The target was a response regulator from Azotobacter containing a CheY-like receiver domain and an AraC-type DNA-binding domain.

Target sequence: MAMIRKVLLVEDEPVLAENLKAYLETRRCEVRVAHDGAGALALAASFGPDILVLDYCLPDMDAFQLLDALRGRYDGERVLMTGHPSGAVCDDAAHRGIVNILLKPFPLADLGRVVCKPQVARRERTR

Starting minibinder sequence: SLTKDQYFLKLAKELIAITRGRLMKAAKEGSEAMIEKHSANFIWQLATLIEVYLELRELEEEARQ

A model of the two together, with the target as the first chain:
């Protein structure tokens, strides 16, 4: 039985991060929180997450800079959270094969659906 | 139940303090757009806080049975 998904949540707002962590933990996820890109880089190596849930705007870098720094070191699923997707942000996400974008404000059920569900599980597209 | 209530209250107070600071800064800078952004963000986060709290309380009640 595959029971526990390991989620690295990258979110600088402390209350939101704790809320999302608590929610995901009710859905059989093990969650670690990083509040910036540097913290995420360190935890990605030590925690070994199955899925990365990250806010686009982090205090030290943006999400794509973080993903570029993880190139070759993280090959799991990626979910992007953003309050204001621009055409450039959506295009860059698509070029990286990021298909799961959560627009803030999003229902918690949408987060659960993309992180914890097998029926929407699809491998990242390379094209 | 007392620890969940105390924890939720602590998070709610923290969210209020953070939001109040952001709104005061936005008002001082005269940014209507930032006032609207921080207000909307506050309401969403508060609703999310309540939803998670209620789910955790339900799970605890079920586990006690």

All structures and binding outcomes described here were predicted computationally, and none was measured in an assay.

## Trial 1: E36->R

With E36->R, predicted binding held about steady, and the starting design remained the baseline. Position 36, on the binder's second helix, made no stable contact with the target as either glutamate or arginine, which probably explained why reversing its charge mattered so little.

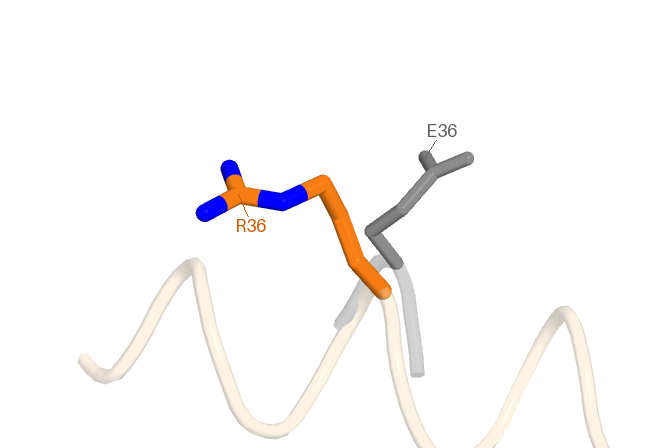
E36->R, with the old side chain in gray and the new in orange; target residues, blue in other close-ups, are too distant to appear. Each close-up shows one of several predicted models, with close polar atoms joined by dashes; the discussion ignores those that don't recur across predictions.

## Trial 2: E55->I

Within the binder, the E55->I substitution increased predicted affinity for the target, and this variant became the baseline. The glutamate, on the second helix, had formed a salt bridge with target R27, whereas isoleucine rested against target Y23 and T26. An aromatic ring and a threonine methyl group both suit a branched hydrocarbon, and covering them was plausibly worth more than an ion pair competing with water.

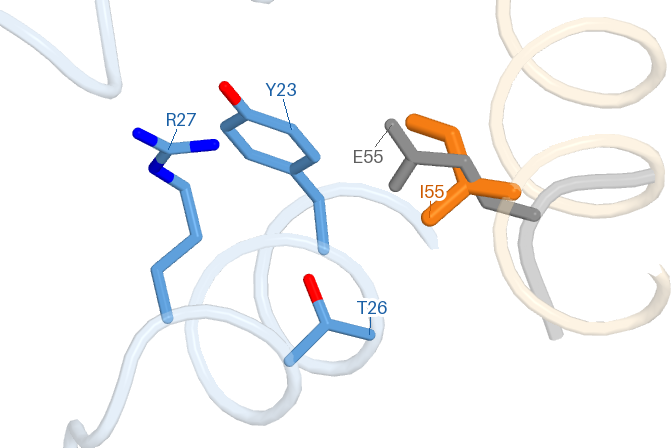
E55->I beside target Y23, T26 and R27.

## Trial 3: E36->R

E36->R, now tested alongside I55, was expected to leave binding much as it was, and it was not retained. Once again, neither side chain engaged the target consistently.

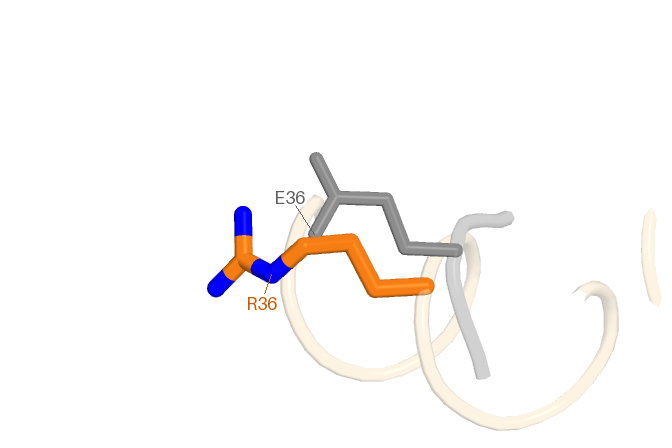
E36->R, with no target residue near enough to be drawn.

## Trial 4: L15->M

The L15->M mutant was classified as strongly reducing predicted affinity. Leucine and methionine at this first-helix position both lay against target V15. Elsewhere, binder L49 lost its contact with target V15, while binder L56 gained one with target T26. The longer, more flexible methionine may have fitted less well around the valine, but these modest shifts did not account for so large a penalty.

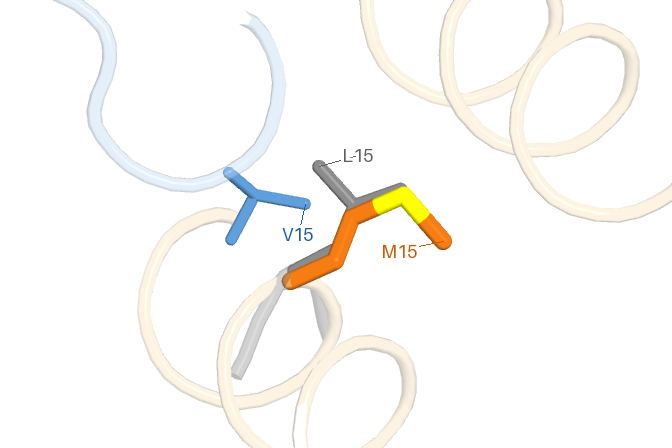
L15->M next to target V15.

## Trial 5: L49->A

Versus the baseline, L49->A was predicted to bind about equally well and was not adopted. Leucine, on the second helix, had pressed against target V15 and N19, while alanine only grazed N19. A backbone hydrogen bond between binder T48 and target N19 also disappeared. Neither that bond nor the bulk of leucine therefore seemed essential.

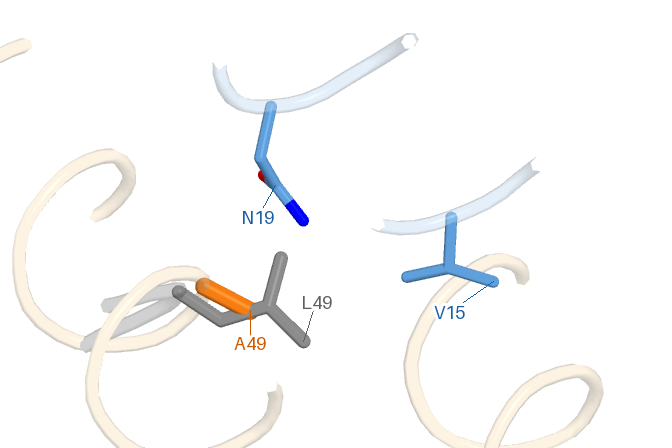
L49->A with target V15 and N19.

## Trial 6: N41->S

With N41->S, modelled binding stayed roughly level, so the baseline was kept. The asparagine, on the second helix, had only brushed target E13, and the shorter serine made no lasting contact. There was apparently little here to lose.

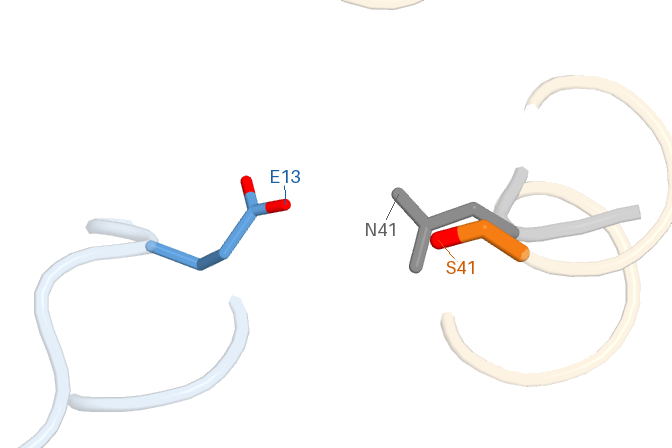
N41->S near target E13.

## Trial 7: R22->S

In the binder's first helix, R22->S decreased computed affinity. Arginine had formed a salt bridge with target E13, which the short, neutral serine could not replace. Binder N41 acquired a hydrogen bond to that glutamate, but binder I18 came away from target P14. The ion pair thus appeared useful, perhaps also because it held the neighbouring nonpolar contact in place.

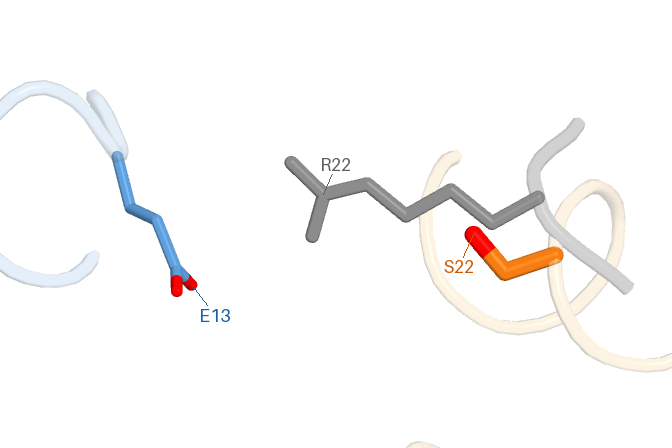
R22->S opposite target E13.

## Trial 8: L49->Q

L49->Q was expected to weaken binding severely. Leucine had contacted target V15 and N19, but the glutamine variant could not be placed reliably on the target, leaving no new contacts to interpret. Since alanine had been tolerated, the difficulty more likely lay in accommodating a long polar side chain than in losing leucine.

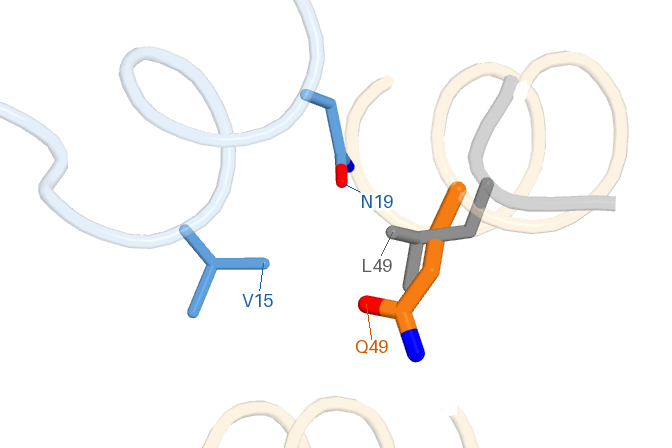
L49->Q shown with target V15 and N19.

## Trial 9: W44->I

Relative to the baseline, W44->I was predicted to bind far worse. The tryptophan, on the second helix, had nestled against target L16, K104, P105 and F106 and formed a hydrogen bond to the F106 backbone. Isoleucine reached only K104 and P105. Binder T48 also lost contact with target L108, and new interactions of binder Y7 with target N19 and A22 did not compensate. This target loop seemed to need more than hydrophobicity alone.

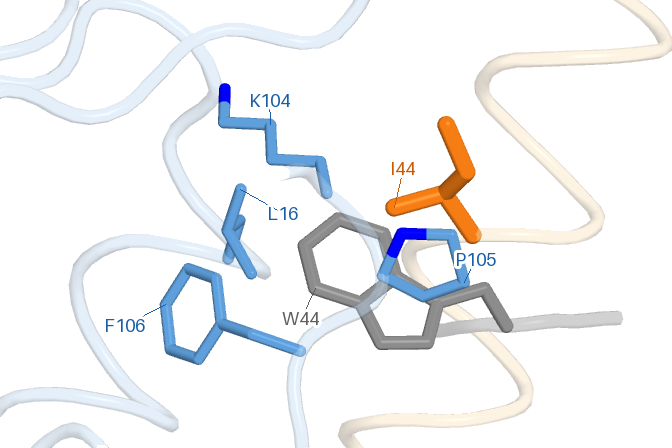
W44->I among target L16, K104, P105 and F106.

## Trial 10: V52->A

The prediction classed V52->A as sharply affinity-reducing. Valine, on the second helix, had sat against target N19, whereas alanine made only glancing contact with target N19 and L108. Although hydrogen bonds formed elsewhere, binder W44 lost its bond to the target F106 backbone, and binder L49 and I55 parted from target V15 and T26, respectively. The valine may therefore have helped to seat much of the helix.

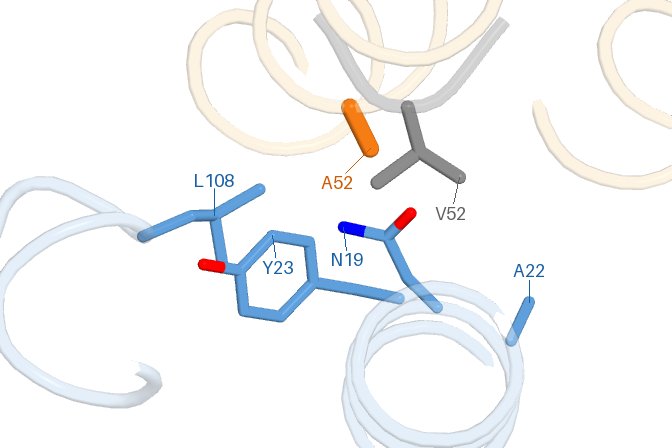
V52->A with target N19, A22, Y23 and L108.

## Trial 11: W44->S

With W44->S, predicted binding weakened. Serine scarcely reached target K104 and P105 and lost the tryptophan's interactions with target L16 and F106, including the backbone hydrogen bond. Binder T48 shifted from target L108 to target L16. The lost ring was the likely cause of the decline, though the contacts did not explain why serine cost less than isoleucine.

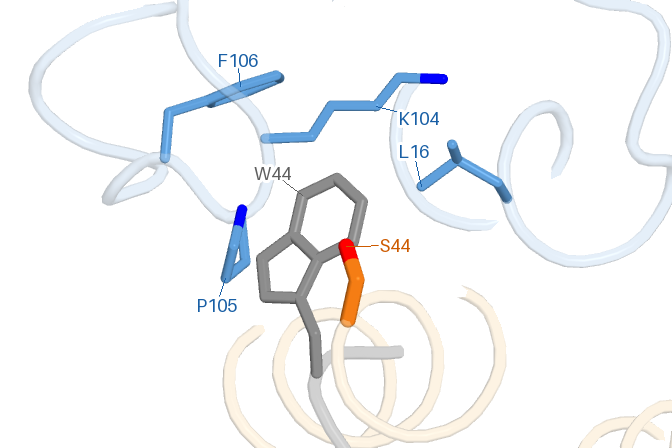
W44->S facing target L16, K104, P105 and F106.

## Trial 12: Q45->R

Within the binder's second helix, Q45->R greatly lowered modelled affinity. Arginine preserved the glutamine's contact with target L16 and added a salt bridge to target E13, but it also brought a positive charge close to target K104. Binder L15 and I18 lost their respective contacts with target V15 and P14. Repulsion and disturbed packing presumably outweighed the new ion pair.

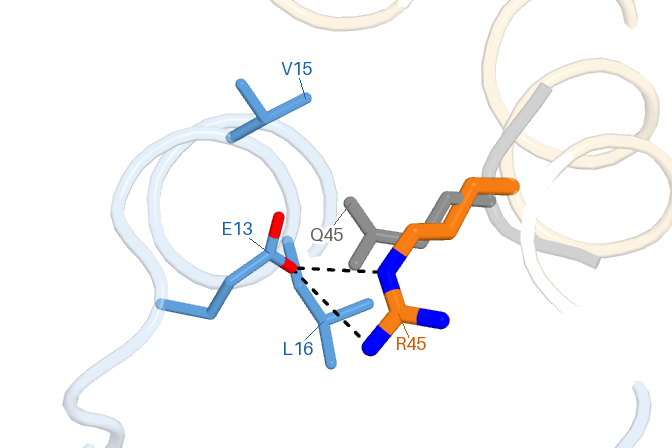
Q45->R beside target E13, V15 and L16.

## Trial 13: W44->M

W44->M was expected to impair binding substantially. Methionine still met target K104, P105 and F106, but it missed target L16 and had no side-chain donor for the F106 backbone. Binder I55 also separated from target T26. Touching the loop with a flexible chain was evidently no replacement for the broad, rigid indole.

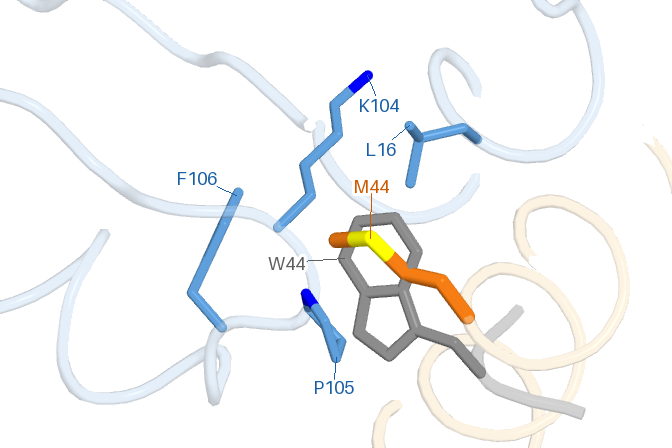
W44->M with target L16, K104, P105 and F106.

## Trial 14: L49->T

The L49->T mutant was computed to be roughly affinity-neutral and was not carried forward. Threonine gave up the leucine's contact with target V15 but stayed against target N19 and formed a hydrogen bond to it. Meanwhile, the backbone hydrogen bond between binder T48 and target N19 was lost. Together with alanine, this suggested that the position accepted compact side chains, even a polar one.

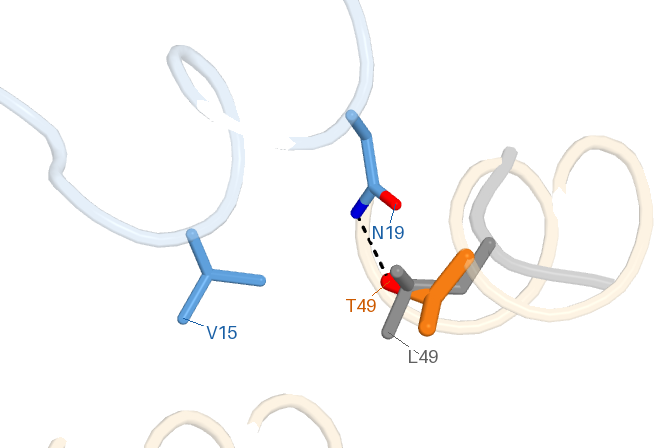
L49->T alongside target V15 and N19.

## Trial 15: W44->V

Compared with the baseline, W44->V was predicted to bind much more weakly. Like isoleucine, valine retained contact with target K104 and P105 but not with target L16 or F106. Binder I18 and T48 also lost their hold on target P14 and L108, respectively. Every replacement at position 44 had lacked both the reach and the backbone hydrogen bond of tryptophan, so the two contributions could not be separated.

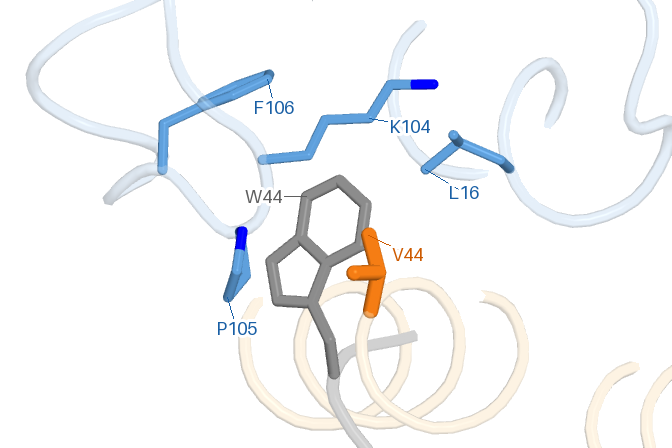
W44->V near target L16, K104, P105 and F106.

## Trial 16: K4->A

With K4->A, predicted binding improved, and the variant became the baseline. Neither residue at this position, early in the first helix, made a persistent target contact. Nearby, however, binder Y7 gained a hydrogen bond to target N19 and settled against target A22, while binder T48 lost its backbone hydrogen bond with target N19 and binder L49 left target V15.

The benefit was probably indirect, arising perhaps from the high helix propensity of alanine or from removing a charge. The same Y7 contacts had appeared with W44->I, so they did not guarantee a better outcome.

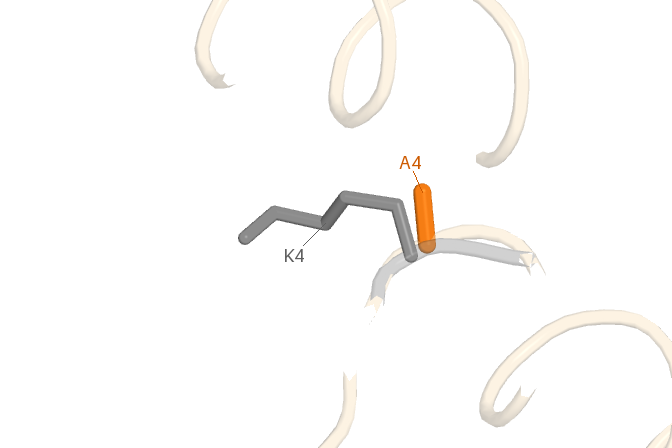
K4->A, with no target residue close enough to be shown.

## The final design and the target's preferences

The best design of the series combined K4->A + E55->I. It was predicted to bind far better than the starting design, and its interface was modelled with confidence.

Final sequence: SLTADQYFLKLAKELIAITRGRLMKAAKEGSEAMIEKHSANFIWQLATLIEVYLILRELEEEARQ

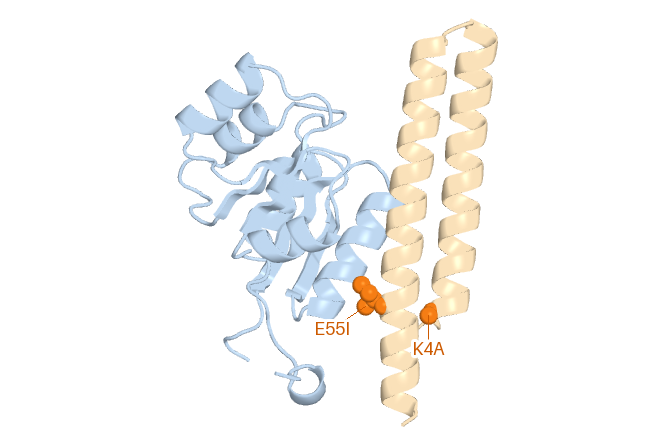
The final complex, with the target in pale blue, the binder in pale orange and the side chains from K4->A + E55->I as orange spheres.

The predictions favored a second helix anchored by binder W44, whose ring spanned target L16 and the loop from K104 to F106 while hydrogen bonding to the loop backbone. Along that helix, they preferred valine over alanine at 52 against target N19, isoleucine over glutamate at 55 against target Y23 and T26, and neutral glutamine at 45 against target L16. On the first helix, they favored leucine at 15 against target V15, arginine at 22 paired with target E13, and alanine over lysine at the non-contacting position 4.

The substitutions tested at binder positions 36 and 41 made little predicted difference, as did alanine or threonine at 49. The predictions argued against replacing binder W44, shortening binder R22 or V52, introducing methionine at 15 or glutamine at 49, and placing arginine at 45, where its charge approached that of target K104.